Antibody Fv variants against the Haemophilus influenzae TusC homolog

Target, the TusC homolog: MKIAFLFRTSPHGTSISREGLDAILAATAFCEPNDIGIFFIDDGVLNLIDNQQPEIIQQKDFIRTFKLLDLYDVEQRFICTASLQKFKLDNRELILSCEKIDRSLLLEKLNQAGKLFTF

Starting Fv, with heavy and light chains each numbered sequentially: VH: EVQLVESGGGLVQPGGSLKLSCAASGFTFSDYRMNWVRQAPGKGLEWVARIDPKSERSDTYYADSVKDRFTISRDDSKNTAYLQMNNLKTEDTAVYYCARTPSRYSISLAYWGQGTLVTVSS VL: QTVVTQEPSLTVSPGGTVTLTCGSSTGALTNRHRVNWVQQKPGQAPRGLIGSTTNRFSGTPARFSGSLLGGKAALTLSGVQPEDEAEYYCLLILEDYSVFGGGTKLTVL

This is the structural model for those sequences.
């Protein structure tokens, strides 16, 4: 894994998650999809929940969702189980399929990345 | 070995209905997107519908030509995808293929069944 | 509304090189678009060759390569074999739907 994208903040009230999604999409032009990993921890897990409030995020930004990553063959997708449990979302269906891993393994994978971008 | 077997094709009059099945084996069916693609006799391929895996809420997508007449569905316990076709028209006459993606996260069409023929004729 | 355009037919000699193209009515294809190439030999079911514009599937011979060329997706066959005689479809994959091109009939003479 050459590049990791870490999402740790909620989509609500900021454009940071949209900037992160745009950065991943841009990276697919420079890297093989298998060199890219995406990670969700803490409040970042809320980016994959269907009930985002459009008025907080702007409705145009809501149309551009993480579901777009299914178009780009980005297969290394990880989400922290403890973070999901904190929000009582461990049984919730996500808008994007991710491998559910514990926080220690997630951080270990991040430490092995050549470059890390945090959002 | 990935295998996809379509069935349920046949002769039907305009306005009629058919339900096609795509029986899958050799992979974890519930993890994959499934697609229907059709080919009219002597013509090219036409994408018809897609269904997402349950982990992405089994969302469905349709070509405009079949929207509101066709319904794609899946039964993960039977490893089978379905295409319910209602209000059939003569232009729906085609071989219907089901297709699976190359990986559980992709939407490209890699593996195809052998097809089932649907003929809509008076 | 999107129309995907391919050459209706092309001819190539065994061992030769040929490039098939795939264009969109809505404008130039870029690295933000995703194109799937599908092969169908006479009397057979289709099979996928390439996804995400450039990515060969498992089992796709190395003589097949996908690229972007002048605002179109391109499938290049280098060192063409007689068994490559087939119809080749490009599929433009969009968020809510997908659209096939009309197909290119490749004749190997």
């Amino acid at each position: 894994m050459k590049i990791a994208f870490l999402f740790r903040t909620s989509p609500h009230g900021t454009s940071i998650s949209r900037e992160g999604l745009d950065a991943i999409l841009a990276a697919t032009a420079f890297c093989e999809p298998n060199d890219i990993g995406i990670f969700f921890i803490d409040d970042g897990v809320l980016n994959l929940i269907d009930n985002q409030q459009p008025e907080i995020i702007q409705q145009k930004d809501f149309i551009r969702t993480f579901k777009l990553l299914d178009l780009y063959d980005v297969e290394q997708r990880f989400i922290c189980t403890a973070s999901l449990q904190k929000f009582k979302l461990d049984n919730r269906e996500l808008i994007l399929s991710c491998e559910k891993i514990d926080r220690s393994l997630l951080l270990e994978k991040l430490n092995q990345a050549g470059k890390l971008f945090t959002f | 070995e990935v295998q996809l077997v379509e069935s349920g094709g046949g002769l039907v009059q305009p306005g009629g209905s058919l339900k096609l099945s795509c029986a899958a084996s050799g992979f974890t069916f519930s993890d994959y997107r499934m697609n229907w693609v059709r080919q009219a006799p002597g013509k090219g391929l036409e994408w018809v519908a897609r269904i997402d895996p349950k982990s992405e809420r089994s969302d469905t997508y349709y070509a405009d030509s079949v929207k509101d007449r066709f319904t794609i569905s899946r039964d993960d316990s039977k490893n089978t995808a379905y295409l319910q076709m209602n209000n059939l028209k003569t232009e729906d006459t085609a071989v219907y293929y089901c297709a699976r993606t190359p990986s559980r996260y992709s939407i490209s069409l890699a593996y195809w069944g052998q097809g089932t023929l649907v003929t809509v004729s008076s | 509304q999107t129309v995907v355009t391919q050459e209706p037919s092309l001819t190539v000699s065994p061992g030769g090189t040929v490039t098939l193209t795939c264009g969109s009515s809505t404008g130039a294809l870029t690295n933000r678009h995703r194109v799937n190439w599908v092969q169908q030999k006479p009397g057979q079911a289709p099979r996928g060759l390439i996804g995400s514009t450039t990515n060969r599937f498992s089992g796709t011979p190395a003589r097949f390569s996908g690229s972007l060329l002048g605002g179109k997706a391109a499938l290049t066959l280098s060192g063409v074999q007689p068994e490559d005689e087939a119809e080749y479809y490009c599929l433009l994959i969009l968020e809510d739907y997908s659209v096939f091109g009309g197909g290119t009939k490749l004749t190997v003479l």

All structures here are models, and the binding effects estimated from them have not been tested experimentally.

1. Heavy Y105S, in CDR-H3, gave a poorer predicted binder than the starting parent sequence. The tyrosine had rested against target E75, R77 and S97, and with serine the complex could not be modeled reliably. The ring probably supplied packing that this parent depended on.

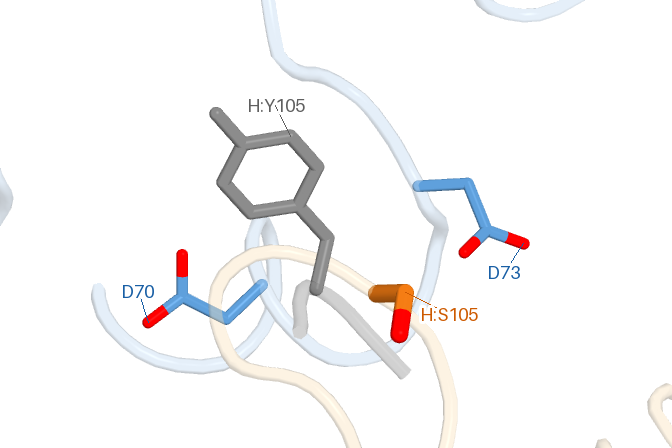
Heavy Y105S near target D70 and D73, with the old binder overlaid on the new pose (old side chain gray, new orange, target blue). Dashes in these pictures mark polar contacts in a single prediction; the discussion ignores those that don't recur across predictions.

2. Heavy Y105G also lowered predicted affinity. Glycine left no side chain to meet target E75, R77 and S97, and no dependable binding mode emerged. Added loop flexibility may have compounded the loss.

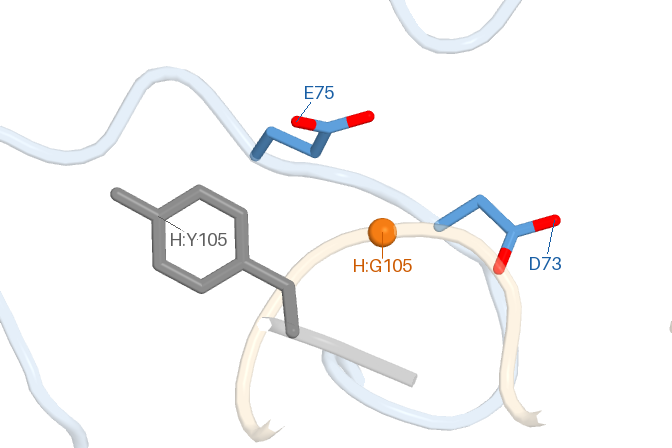
Heavy Y105G near target D73 and E75, old binder overlaid on the new pose.

3. With light N31H, in CDR-L1, computed binding went down. The asparagine had sat against target A29. A bulkier ring may fit poorly there, but the model was too uncertain to show a cause.

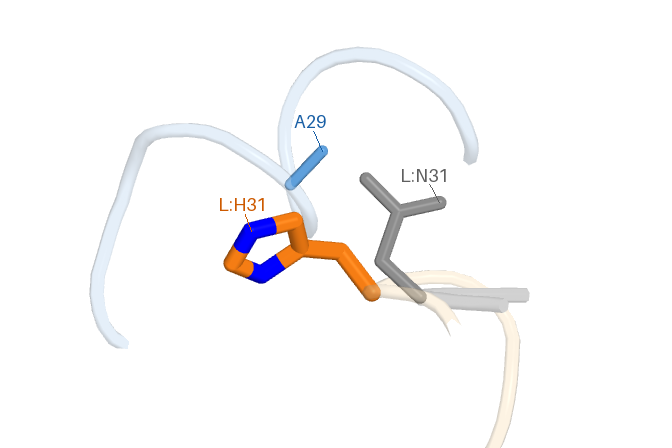
Light N31H beside target A29.

4. Combining heavy Y105S, heavy I107L and light E95V left predicted binding about the same, so the parent sequence stayed. Heavy S105 hydrogen-bonded to target D73 and, backbone to backbone, D70. Heavy 107 went from packing against target L71 to grazing D73, while light V95 reached target R64 and K67 as well as L68. Since Y105S alone had hurt, one or both companions apparently compensated.

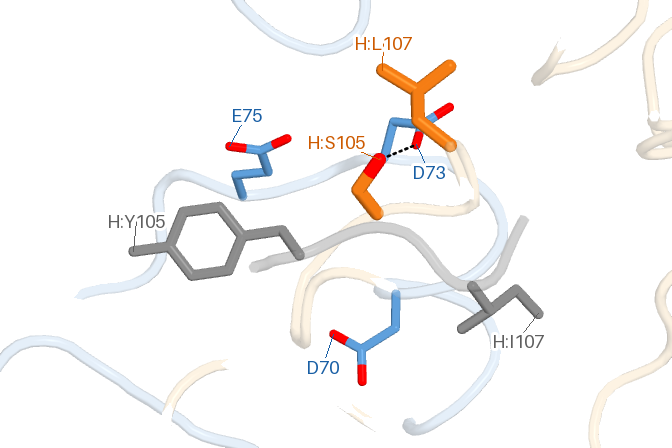
Heavy Y105S and I107L near target D70, D73 and E75, old binder overlaid on the new pose.

5. Heavy E56D with heavy Y105G was expected to reduce affinity. In CDR-H2, E56 had formed salt bridges with target K67 and R77, lain along I95 to S97 and hydrogen-bonded to S97. The candidate could not be placed with confidence, but neither could Y105G alone, so this said little about aspartate.

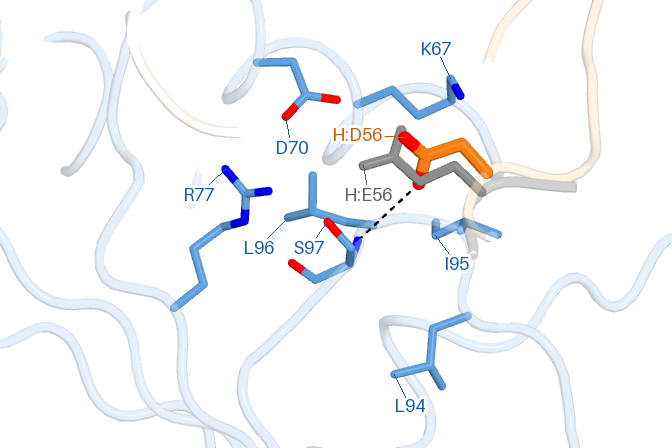
Heavy E56D among target K67, D70, R77 and L94 to S97.

6. Predicted binding was reduced by light R34L, in CDR-L1. The arginine had leaned on target L71 and Y72 and hydrogen-bonded to the L71 backbone. Leucine is shorter and its side chain cannot donate such a bond, which may explain why no convincing pose appeared.

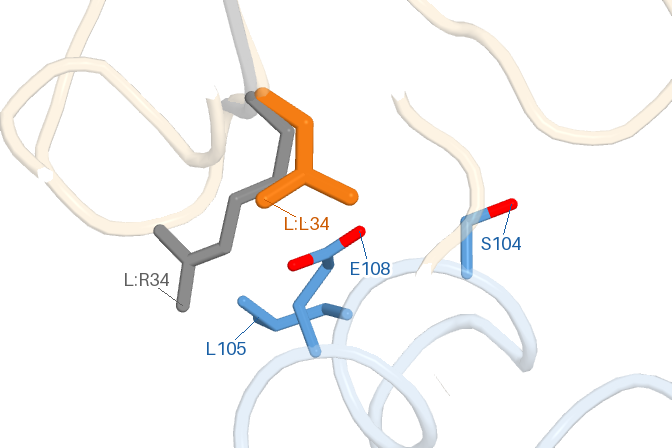
Light R34L with target S104, L105 and E108, old binder overlaid on the new pose.

7. A candidate carrying heavy S103G, light R32G and light E95I had essentially unchanged predicted affinity and was not kept. Heavy 103 lost its hydrogen bond to target E75, though heavy S106 gained one. Light G32 still bonded to target Y72 through its backbone, which needs no side chain, and light 95 shifted from target L68 to K67. Losses and gains may have cancelled.

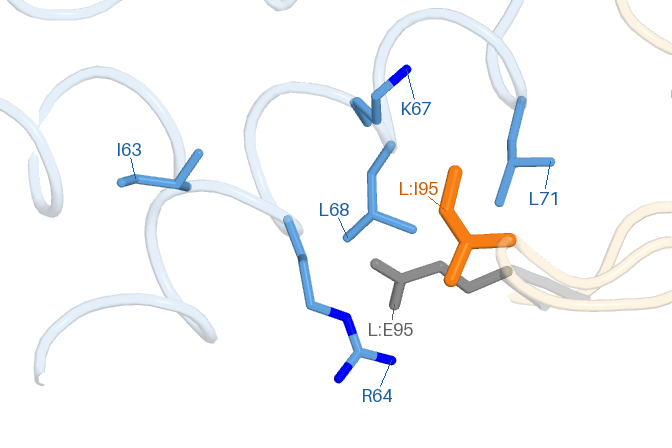
Light E95I near target I63, R64, K67, L68 and L71.

8. Heavy K54N plus heavy E56R made a poorer predicted binder, with no trustworthy pose. Heavy K54 had only brushed target E93, whereas heavy E56 had paired with target K67 and R77. Placing a positive charge beside those basic residues is the likelier cause, although it was not tested alone.

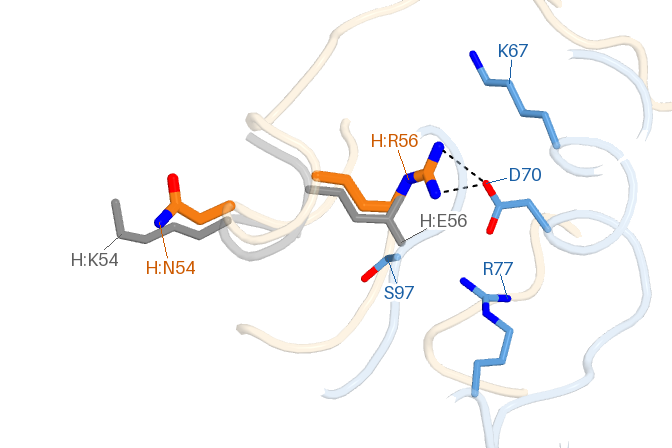
Heavy E56R and K54N near target K67, D70, R77 and S97, old binder overlaid on the new pose.

9. Heavy I107L alone improved predicted binding and entered the parent sequence. Isoleucine had touched target L71, while leucine, which branches farther from the backbone, covered both D70 and L71. Light I93 also gained packing against target L71, and light R34 traded its bond to the L71 backbone for a salt bridge with target D73. A better fit against this helix seems to have outweighed losses such as the hydrogen bond from heavy S106 to target D73.

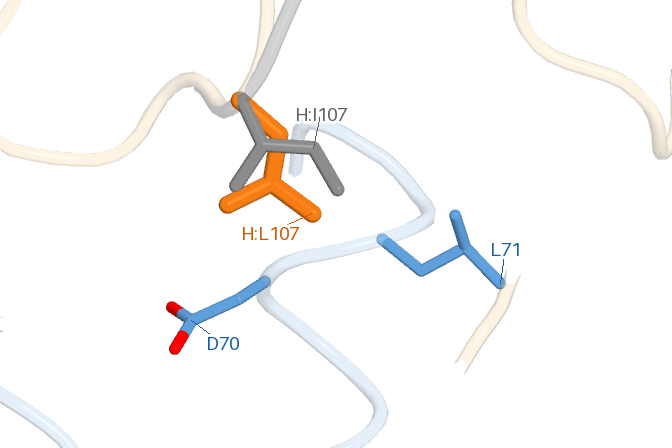
Heavy I107L beside target D70 and L71.

10. Computed binding went up with light H33D and light E95V, and both were carried forward. In CDR-L3, glutamate had contacted target L68, whereas valine nestled against K67, L68 and L71, a largely nonpolar patch that plausibly prefers an uncharged side chain. Light R34 switched back from target D73 to the L71 backbone. Light 33 had no consistent contact before or after, though an indirect contribution cannot be excluded.

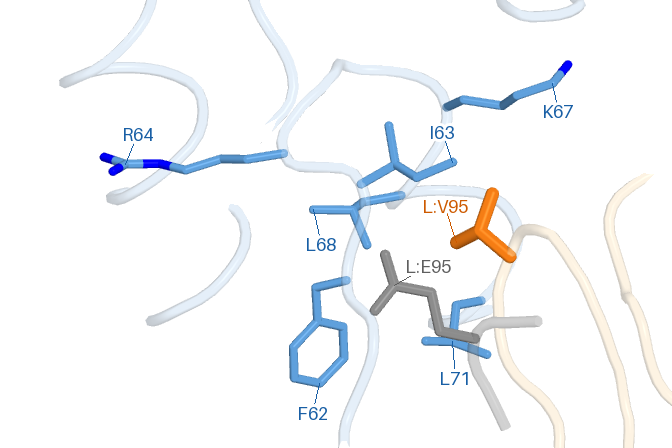
Light E95V near target F62 to R64, K67, L68 and L71.

11. Heavy R33K, Y105S and S108N together gave a better predicted binder, which became the parent sequence. In CDR-H1, lysine preserved the packing and salt bridge with target D70. Heavy S105 lay against target E75 and hydrogen-bonded to R77, and heavy N108 just reached target D73, where serine had made no lasting contact. Some contacts disappeared, including the salt bridge from heavy E56 to target K67. No single substitution can take the credit, but serine at heavy 105 was apparently easier to accommodate here than in the starting sequence.

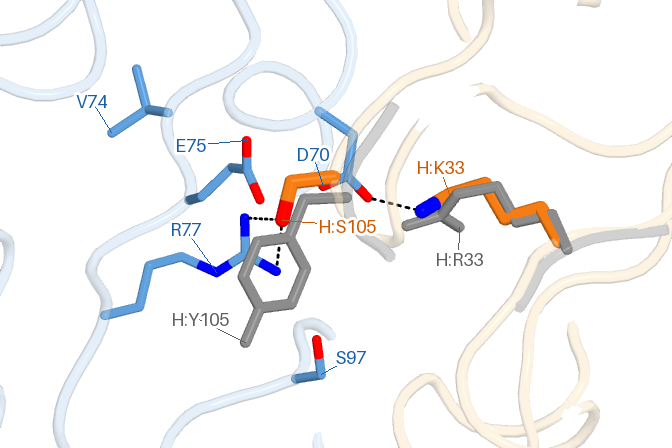
Heavy Y105S and R33K near target D70, V74, E75, R77 and S97.

12. Light L94G was expected to enhance affinity and was retained. Neither residue held a stable contact with the target, so contacts do not explain the gain. Glycine might let CDR-L3 settle more comfortably.

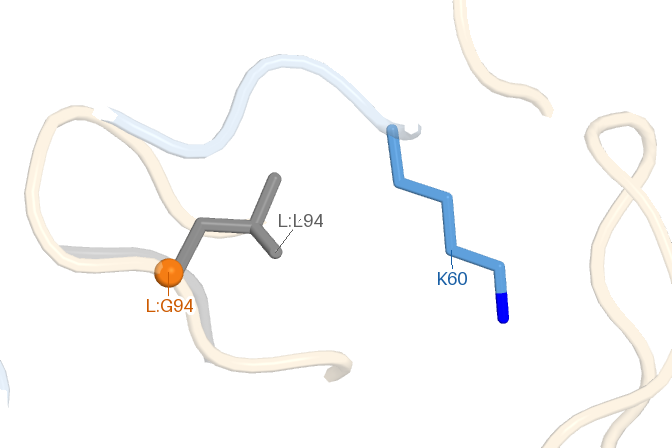
Light L94G with target K60.

13. Predicted affinity was far lower with light R34M. Arginine had been lying against target L71 and Y72, and the methionine candidate had no well-defined placement. Together with the leucine result, this suggests that hydrophobic bulk cannot replace arginine's charged, hydrogen-bonding tip.

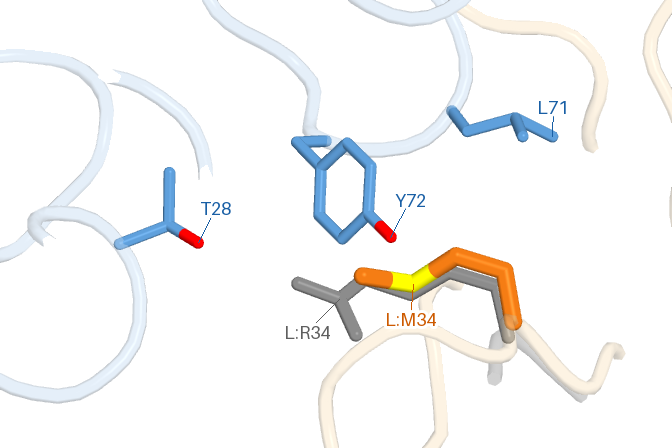
Light R34M near target T28, L71 and Y72.

14. With heavy K54R, S105R and L107V, computed binding went down slightly. Heavy R54 turned simple packing into a salt bridge with target E93, and heavy V107 still met target D70 and L71. Heavy R105 hydrogen-bonded to target S97 and the E75 backbone but brought its charge close to R77. That repulsion, or valine's smaller size, may have offset the new bonds.

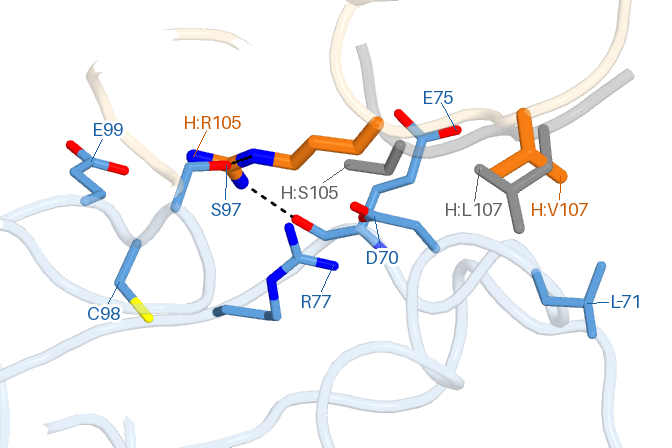
Heavy S105R and L107V near target D70, L71, E75, R77 and S97 to E99.

15. The reversion heavy K33R made little difference to predicted binding, and lysine stayed. Both residues packed and formed a salt bridge with target D70, although arginine also approached the positive K67 and R77. Either basic residue appears adequate, which hints that the gain in candidate 11 came from its other substitutions.

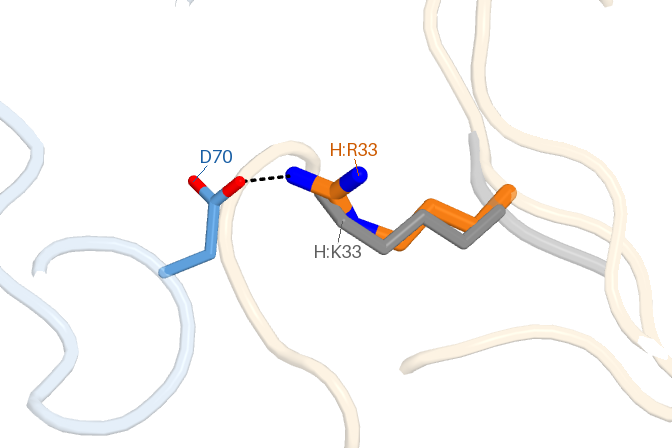
Heavy K33R beside target D70.

16. Heavy S105Y, light R32M and light Y97H produced a slightly poorer predicted binder. Tyrosine covered target E75 and R77 without serine's hydrogen bond, and the heavy E56 salt bridge moved from target R77 to K67. Light M32 added packing against target L25 and Y72, while light H97 made a new, glancing contact with target K60. Weaker polar pairing with R77 could be responsible, but the substitutions were not separated.

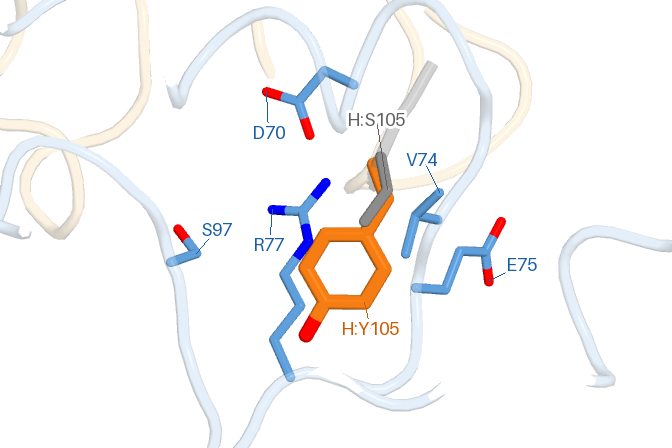
Heavy S105Y near target D70, V74, E75, R77 and S97.

17. Predicted affinity held roughly level with heavy E56D alone, which was not adopted. Aspartate kept the hydrogen bonds to target S97 and the packing against L96, but lacked the R77 salt bridge and the packing against I95 and S97. In this parent sequence, glutamate's extra reach seemed dispensable.

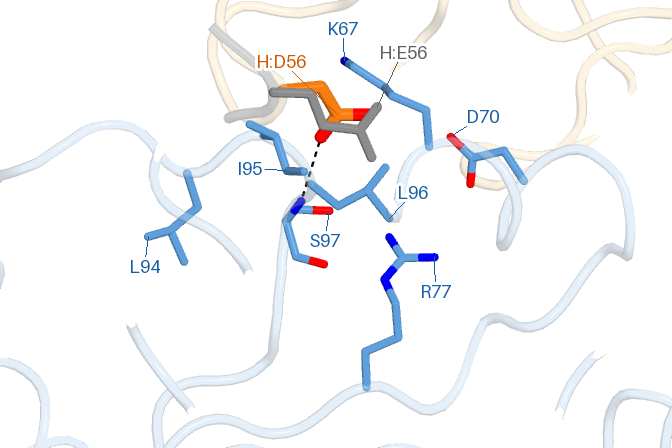
Heavy E56D among target K67, D70, R77 and L94 to S97.

18. Heavy S105N with light S52H reduced predicted binding. Asparagine kept serine's contacts and added packing against target R77 and a hydrogen bond to S97. In CDR-L2, histidine kept the bond to target D73, packed against it and also bonded to the L71 backbone. These richer contacts do not account for the decline, and neither substitution was tried alone.

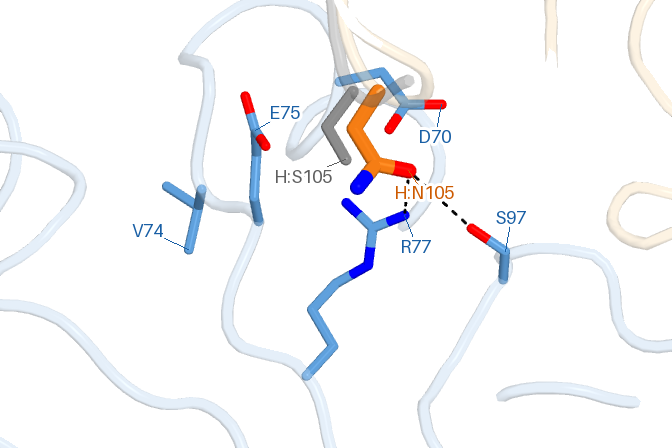
Heavy S105N near target D70, V74, E75, R77 and S97.

Candidate 12 was the best overall and a far better predicted binder than the start, with an interface modeled at moderate confidence. It carried heavy R33K, Y105S, I107L and S108N, and light H33D, L94G and E95V.

Final sequence: VH: EVQLVESGGGLVQPGGSLKLSCAASGFTFSDYKMNWVRQAPGKGLEWVARIDPKSERSDTYYADSVKDRFTISRDDSKNTAYLQMNNLKTEDTAVYYCARTPSRSSLNLAYWGQGTLVTVSS VL: QTVVTQEPSLTVSPGGTVTLTCGSSTGALTNRDRVNWVQQKPGQAPRGLIGSTTNRFSGTPARFSGSLLGGKAALTLSGVQPEDEAEYYCLLIGVDYSVFGGGTKLTVL

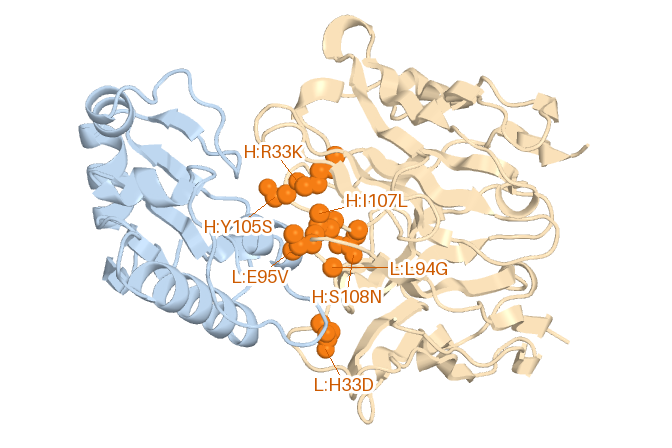
The final complex, with the target pale blue, the binder pale orange and the substituted side chains as orange spheres.

The predictions favored nonpolar cover for the target helix from K67 to Y72, supplied by leucine at heavy 107, isoleucine at light 93 and valine at light 95, along with arginine at light 34 against target L71 and Y72. Around that patch they favored matched charges: lysine or arginine at heavy 33 for target D70, aspartates at heavy 52 and 59 (never varied) for target K67, and either acidic residue at heavy 56 beside target R77 and S97. Glycine was preferred to leucine at light 94, while serine suited heavy 105 only in the company of other substitutions.

The models argued most strongly against hydrophobic replacements for light R34. They also disfavored histidine at light 31, glycine at heavy 105 and, on evidence from combined substitutions only, arginine at heavy 56 or 105 near target R77.